# Substitutions in a minibinder against a Fusobacterium DUF452 family protein

The target was a DUF452 family protein from Fusobacterium. The site considered here was a surface formed by helices and loops from two separate stretches of its chain.

Target sequence: MRWIFFFNGWGMTEDAFPHLSLEQVEVINYPYDIQEIKDLLEHHKNDTLYAVAWSFGAYYFSKLPKEIQNHFHKKIAINGLPETLGSYGILPKMCKFTLENLTPESLRSFYKNMDFHGNISKKFTDIQEELAFFYENYQKPENPFDFAWIGENDRIFSEKKLIRYYEKERVPYQCFFGGHYPFHFFQNFFELLGDTKNDL

Starting sequence of the 79-residue helical minibinder: SSVLEEAEKLIDIAQKGVRGEGSYEEVMLGISRNWFDFAHYLNAVSEDDPDAIEALSNFMEAMKAFLRSQGIKVNDADN

Predicted starting complex, target first:
């Protein structure tokens, strides 16, 4: 069967997409635990696996060992990139300032800027610690992606910068009408595989 | 430019703090509320864009001045 491993964004849980079916979808949240991922890969050893990585999930997927990445038939980024800090993504100084000044109010402003209107049950302090870990342990990864979705109205990872990155990397990409939160546009996870006509 | 204009909003908030026209908490709340609008415009341009360099520099100097006004040590390194 076809299964998607969805590598979630910063501070997110399955609460980010309550309107989407999780049938044949494994959601991988921070801390993106390698042993947990290996156990899921073993459970799905007879399945065809696809990786879809959103936002910071694209960074963390790119940091996984190559032997884990190689289990995936196709590896897809959406509204994110491996090189999350730097000239193609978020400037390190901007990330540091965000972390040092993060409050419930600034987190609410971040959700507004990503066009996310839902609720996340995760504690603010856990969301704060996740960003701290990212910043403190950041190391530029290699690009593992075969394809990228780029939101035209993404206020976090600008369309122009992501296009420049994936063109430089010679990775096919497609733009879509949407912001950083992509699930107003996509009706199910399997649309992210680029096959909207896929019959059973 | 839009990045310079967004920086001025943050700078004005910090400068009010230097003048004693808000508590530390009120200034930081104002910065937090406007931060991602500034970040959006900064992220939309090249990192070597002259207005982006100026906007970030001016904001960082205003924040350093505010933090010093609150008795907080400020390193000359990044941030």
């Amino acid at each position: 069967m076809r299964w998607i491993f969805f590598f979630n964004g910063w501070g997110m849980t399955e609460d980010a997409f309550p309107h989407l079916s999780l049938e044949q979808v494994e959601v991988i949240n921070y801390p993106y635990d390698i042993q947990e991922i290996k156990d899921l890969l073993e459970h799905h050893k007879n399945d065809t696996l696809y990786a879809v990585a959103w936002s910071f999930g694209a960074y963390y997927f790119s940091k996984l060992p190559k032997e884990i990445q190689n289990h995936f038939h196709k590896k897809i980024a959406i509204n994110g990139l491996p090189e999350t800090l730097g000239s193609y993504g978020i400037l390190p100084k901007m990330c540091k300032f965000t972390l040092e000044n993060l409050t419930p109010e600034s987190l609410r402003s971040f959700y507004k800027n990503m066009d996310f209107h839902g609720n996340i049950s995760k504690k603010f302090t856990d969301i704060q610690e996740e960003l701290a870990f990212f910043y403190e342990n950041y190391q530029k990864p290699e690009n593992p992606f075969d394809f990228a979705w780029i939101g035209e109205n993404d206020r976090i990872f600008s369309e122009k910068k992501l296009i420049r990155y994936y063109e430089k990397e010679r990775v096919p990409y497609q733009c879509f009408f949407g912001g950083h939160y992509p699930f107003h546009f996509f009706q199910n996870f399997f649309e992210l595989l680029g096959d909207t006509k896929n019959d059973l | 430019s839009s990045v310079l204009e967004e920086a001025e909003k943050l700078i004005d908030i910090a400068q009010k703090g230097v003048r004693g026209e808000g508590s530390y908490e009120e200034v930081m709340l104002g910065i937090s509320r406007n931060w991602f609008d500034f970040a959006h415009y900064l992220n939309a341009v090249s990192e070597d864009d002259p207005d982006a360099i100026e906007a970030l520099s001016n904001f960082m100097e205003a924040m350093k001045a505010f933090l010093r006004s609150q008795g907080i040590k400020v390193n000359d390194a990044d941030n």

Nothing was measured in the laboratory; all structures and outcomes were computed. In each round, substitutions were made in the parent sequence, meaning the best design up to that point, and the variant was compared with it.

## Round 1: Met28Leu and Phe38Leu

The variant carrying Met28Leu and Phe38Leu scored below the starting design. Both substitutions lay in binder helix 2 and kept their positions hydrophobic while changing side-chain shape. Neither design could be placed reliably on the target, so no contact explained the result.

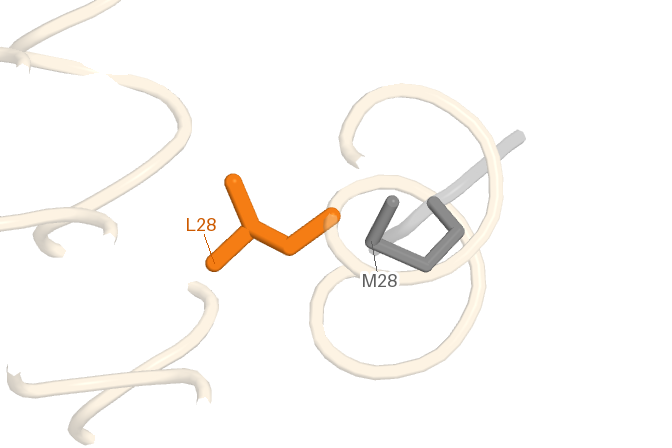
Met28Leu, with the old binder laid onto the new pose, the old side chain gray and the new one orange; target residues, blue in close-ups, were too distant to draw. These views use one predicted model apiece and draw its polar contacts as dashes; the text follows the consensus of the predictions, so the two can differ.

## Round 2: Asn43Trp

Asn43Trp was disfavored by the calculation. It replaced a small amide late in binder helix 2 with a bulky indole. The binder's placement was uncertain with either residue, leaving the cause open.

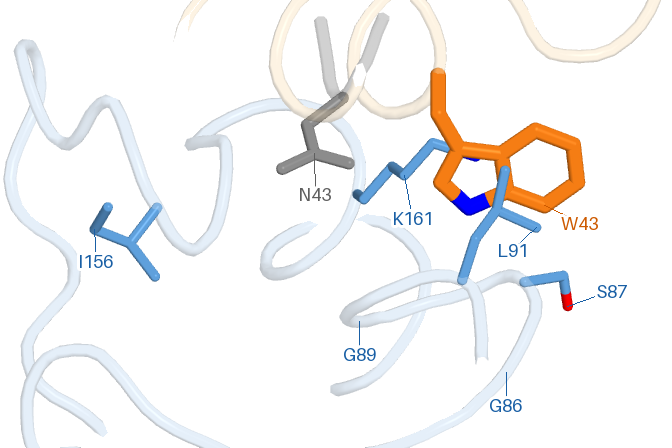
Asn43Trp with target residues including Ser87, Leu91, Ile156 and Lys161.

## Round 3: Phe38Asn

With Phe38Asn, the design was less likely to bind, by the model. Exchanging an aromatic ring in helix 2 for a polar amide may have cost hydrophobic packing, but there was no dependable complex in which to check this.

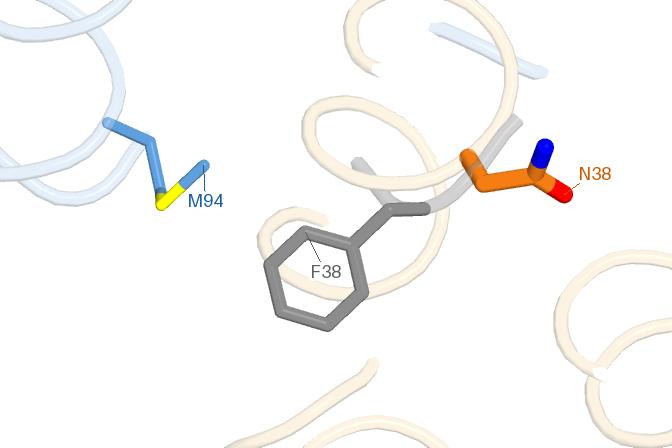
Phe38Asn beside target Met94.

## Round 4: Arg33Trp, Asn43Arg and Asp78Pro

Together, Arg33Trp, Asn43Arg and Asp78Pro scored below the parent sequence. They moved a positive charge along binder helix 2, added an aromatic ring and put proline in the C-terminal loop. The binding geometry remained unresolved, and their effects could not be separated.

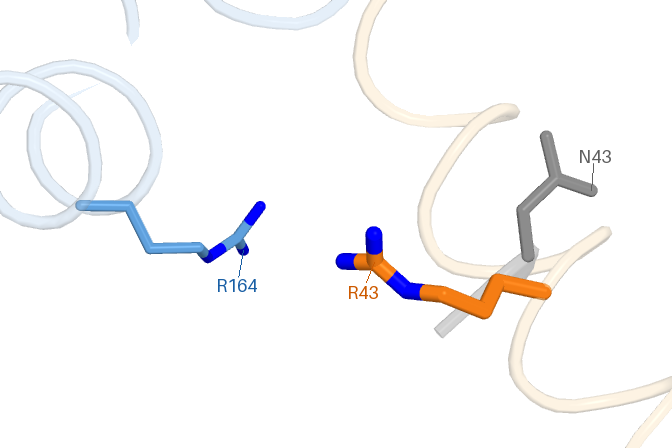
Asn43Arg and target Arg164, with the old binder superimposed on the new pose.

## Round 5: Trp35Thr

The calculation disfavored Trp35Thr. Threonine offers much less nonpolar surface than tryptophan and is a poorer helix former. Either property might have mattered in binder helix 2, although neither design gave trustworthy contacts.

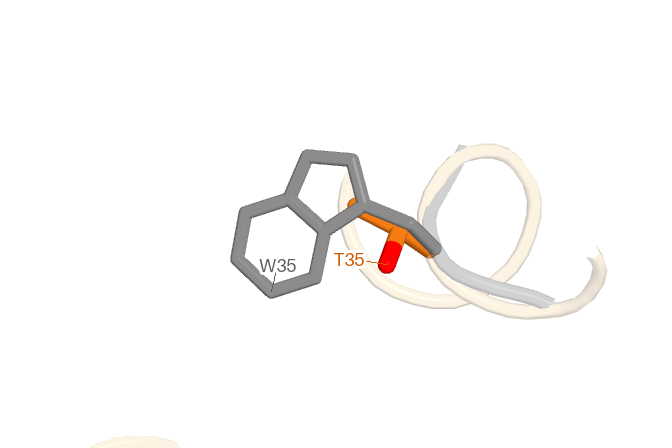
Trp35Thr, with the old binder laid onto the new pose and no target residue near enough to draw.

## Round 6: Phe36Asp, Asp37Gln and Met60Trp

Combining Phe36Asp, Asp37Gln and Met60Trp made binding less likely, by the model. Binder helix 2 lost an aromatic ring and had a negative charge shifted by one position, while helix 3 gained bulk. Without a settled orientation before or after, the decline had no clear structural explanation, and the starting design remained the parent sequence.

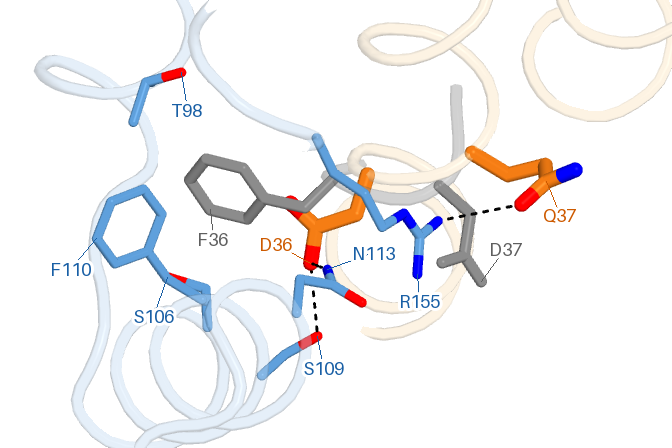
Phe36Asp and Asp37Gln with target Thr98, Ser106, Ser109, Phe110, Asn113 and Arg155.

## Round 7: Ser46Asp

Ser46Asp scored far above the parent sequence and was carried forward. The serine design had lacked a reliable placement, whereas the variant adopted a defined one in which Asp46, in the loop after binder helix 2, formed a salt bridge with target Arg164. Pairing a carboxylate with this positively charged side chain plausibly helped to fix the binder's orientation.

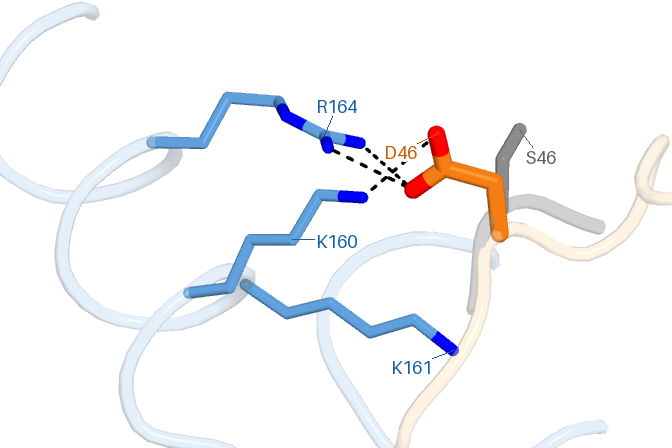
Ser46Asp with target Lys160, Lys161 and Arg164.

## Round 8: Phe59Thr

Phe59Thr scored below the new parent sequence and was not kept. Phe59, in binder helix 3, had rested against target Phe97, while threonine made no persistent contact with the target. Binder Met63 came to lie against that ring instead, but apparently did not compensate for the lost aromatic pairing.

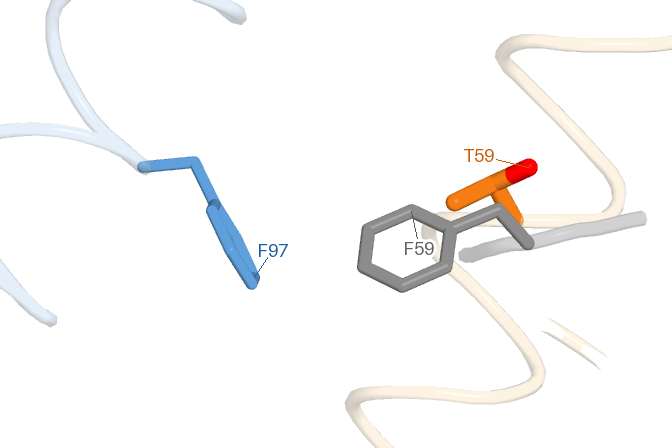
Phe59Thr beside target Phe97.

## Round 9: Asn79Gln

Asn79Gln left the predicted likelihood of binding essentially unchanged. The binder's terminal asparagine had only grazed target Lys93, and the longer glutamine found no stable partner. So marginal a contact probably contributed little, and the parent sequence was retained.

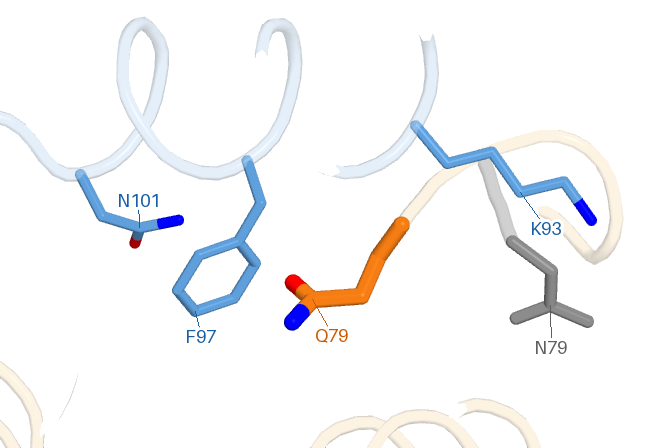
Asn79Gln with target Lys93, Phe97 and Asn101.

## Round 10: Glu47Arg, Leu56Ile and Asn79Tyr

Glu47Arg, Leu56Ile and Asn79Tyr were, as a set, strongly disfavored by the calculation. In the parent sequence, loop residue Glu47 had hydrogen-bonded to target Ser87 and lain against target Ser87 and Leu91. Binder Leu56 and Asn79 had made only glancing contacts. The variant could no longer be positioned with confidence and was discarded. Charge reversal at position 47 was a plausible cause, but a β-branched residue in helix 3 or the terminal tyrosine could also have contributed.

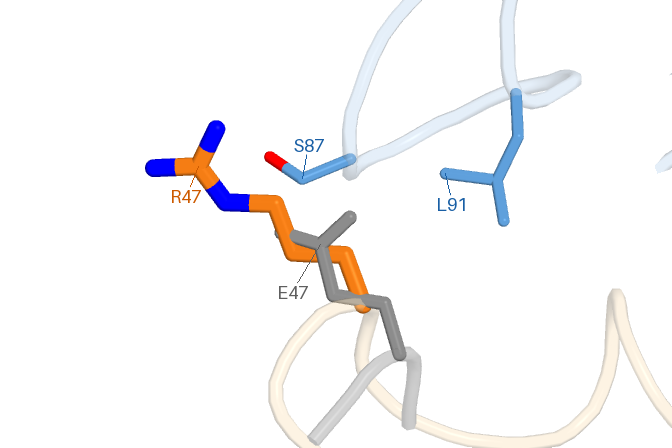
Glu47Arg with target Ser87 and Leu91.

## Round 11: Leu56Trp

Leu56Trp made the design far more likely to bind, by the model, and entered the parent sequence. Leucine at this helix 3 position had scarcely reached target Lys93 and Met94. Tryptophan packed against both and against target Phe97, suggesting that its broad ring covered nonpolar surface that leucine had left open.

The gain came despite losses elsewhere: binder Ile31, Phe38 and Glu47 ceased to pack against target Phe97, Met94 and Ser87, respectively.

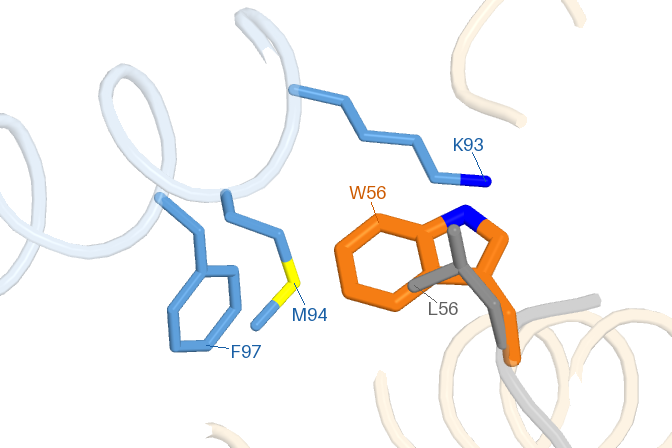
Leu56Trp with target Lys93, Met94 and Phe97.

## Round 12: Ser32Ala and Met63Tyr

The calculation favored Ser32Ala with Met63Tyr, and both were kept. In binder helix 2, alanine gave up the serine's hydrogen bond to target Thr103 but stayed close against target Glu105 and Ser106. In helix 3, where Met63 had lacked a consistent contact, tyrosine met target Phe97 and hydrogen-bonded to target Asn101. Binder Ile31 also regained its packing against target Phe97.

A ring bearing a hydroxyl appeared well suited to adjacent aromatic and amide partners, and alanine may have stabilized its helix. Neither substitution was tried alone, so the credit could not be divided.

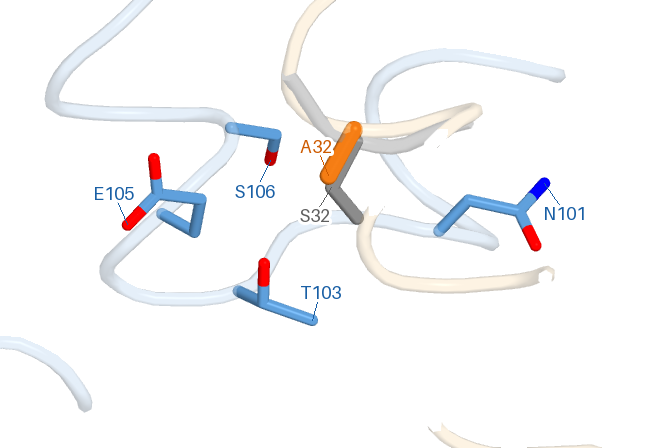
Ser32Ala with target Asn101, Thr103, Glu105 and Ser106.

## Round 13: Gly22Leu, Leu42Met and Val45Ser

The variant with Gly22Leu, Leu42Met and Val45Ser scored above the parent sequence and replaced it. Binder loop position 22 had no lasting target contact in either form. Met42, in helix 2, lay against target Met94 as leucine had, and loop residue Ser45 preserved the valine's backbone hydrogen bond to target Lys161.

The differences appeared nearby. Binder Phe38 returned to target Met94, and binder Asn43 gained packing against target Ile90 and a hydrogen bond to the backbone of target Leu91. Binder His40 lost a hydrogen bond to target Arg155. The end of helix 2 may thus have become better seated, although no single substitution could be credited.

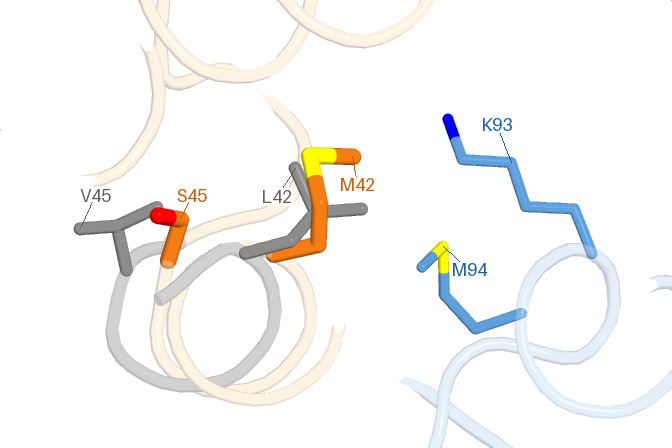
Leu42Met and Val45Ser with target Lys93 and Met94.

## Round 14: Asp37Gln and Glu47His

Asp37Gln with Glu47His scored about level with the parent sequence and was not adopted. Asp37, in binder helix 2, had formed a hydrogen bond to target Asn113 and a salt bridge with target Arg155, whereas glutamine merely brushed Asn113. In the binder loop, histidine lost the glutamate's packing against target Ser87 and Leu91. The contacts did not explain why these losses were tolerated.

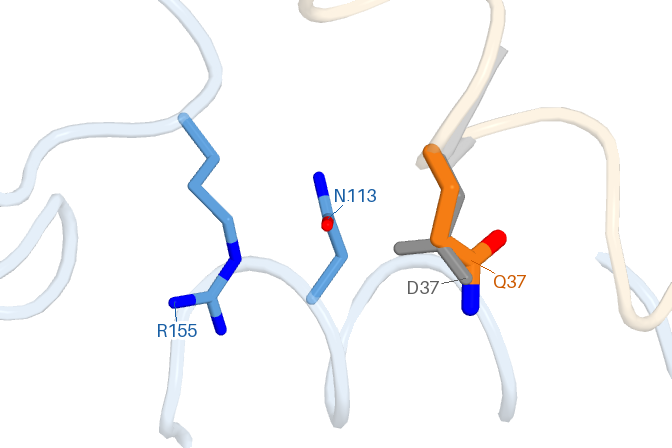
Asp37Gln with target Asn113 and Arg155.

## Round 15: Phe38Tyr

Phe38Tyr was neither favored nor disfavored by the calculation. Either ring reached from binder helix 2 to target Met94, and the added hydroxyl gained no hydrogen bond to the target, consistent with the neutral result. Phenylalanine stayed in the parent sequence.

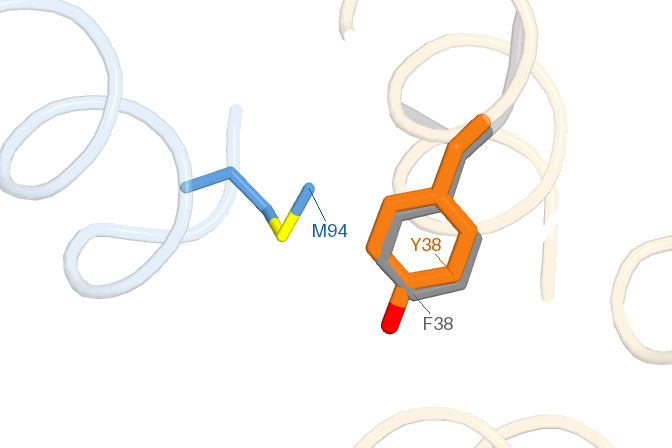
Phe38Tyr beside target Met94.

## Round 16: Asp46Tyr

With Asp46Tyr, the design was about as likely to bind as before, by the model. The binder loop exchanged its salt bridge with target Arg164 for packing against target Lys160 and Arg164. Aromatic rings can lie along long basic side chains, which may have offset the lost charge pair. Aspartate was retained.

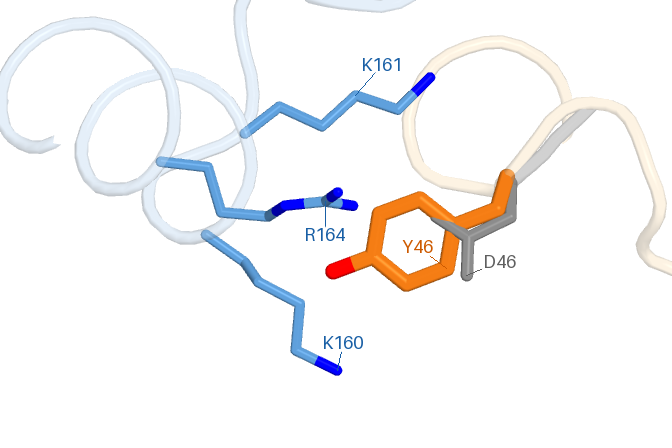
Asp46Tyr with target Lys160, Lys161 and Arg164.

## Round 17: Phe59Trp

Phe59Trp scored on a par with the parent sequence and was not carried forward. Tryptophan in binder helix 3 engaged target Phe97 as phenylalanine had. Taken with the decline for threonine, this suggested that an aromatic ring was useful here but a larger one added little.

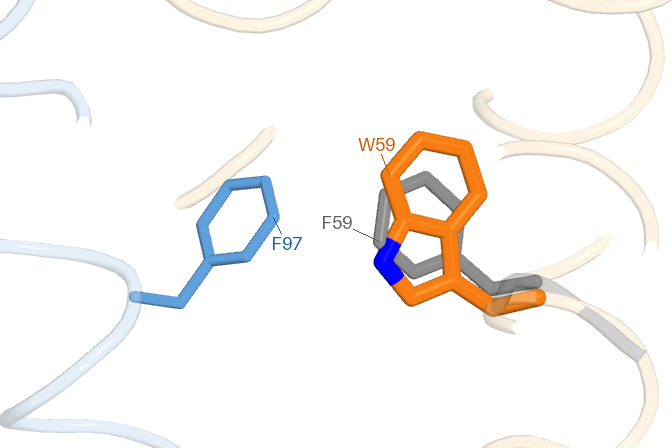
Phe59Trp beside target Phe97.

## The final design

The best design overall was the round 13 variant, carrying Gly22Leu, Ser32Ala, Leu42Met, Val45Ser, Ser46Asp, Leu56Trp and Met63Tyr. It scored far above the starting design, and its interface was predicted with confidence.

Final sequence: SSVLEEAEKLIDIAQKGVRGELSYEEVMLGIARNWFDFAHYMNASDEDDPDAIEAWSNFMEAYKAFLRSQGIKVNDADN

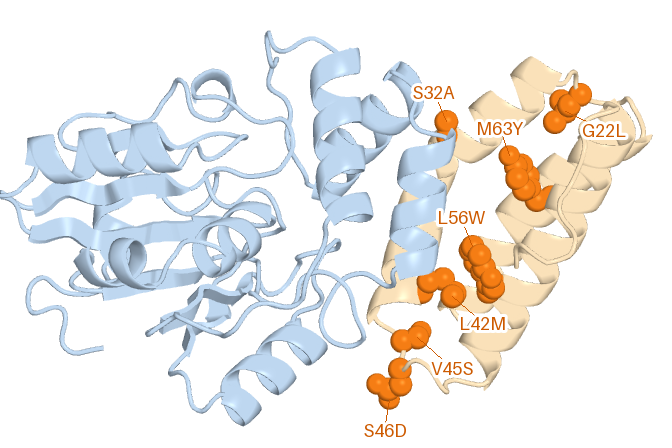
The whole final complex, with the target pale blue, the binder pale orange and side chains differing from the start as orange spheres.

## What the predictions favored against this target

The predictions favored aromatic side chains on binder helix 3 over the target patch of Lys93, Met94 and Phe97. Tryptophan at position 56 had the clearest support, and position 59 accepted phenylalanine or tryptophan. Tyrosine at 63, favored jointly with alanine at 32, also reached target Asn101. In the preceding loop, aspartate at 46 opposite target Arg164 was strongly preferred to serine, although tyrosine served about as well in the later background.

Binder helix 2 supplied much of the remaining modelled interface. Its hydrophobic Ile31, Trp35, Phe38 and Met42 together covered target Met94 and Phe97, with tyrosine tolerated at 38. Binder Phe36 lay against a surface including target Thr98 and Phe110, and binder Asn43 hydrogen-bonded to the target backbone at Leu91. Binder Arg33 and Asp37 paired with target Glu105 and Arg155, respectively, though the latter bridge appeared dispensable.

The calculation argued against small polar residues in place of the aromatics at binder positions 35, 38 and 59, and against tryptophan at 43. Arginine at 43 or 47, aspartate at 36 and tryptophan at 33 occurred only within disfavored combinations, so the case for avoiding each was less certain.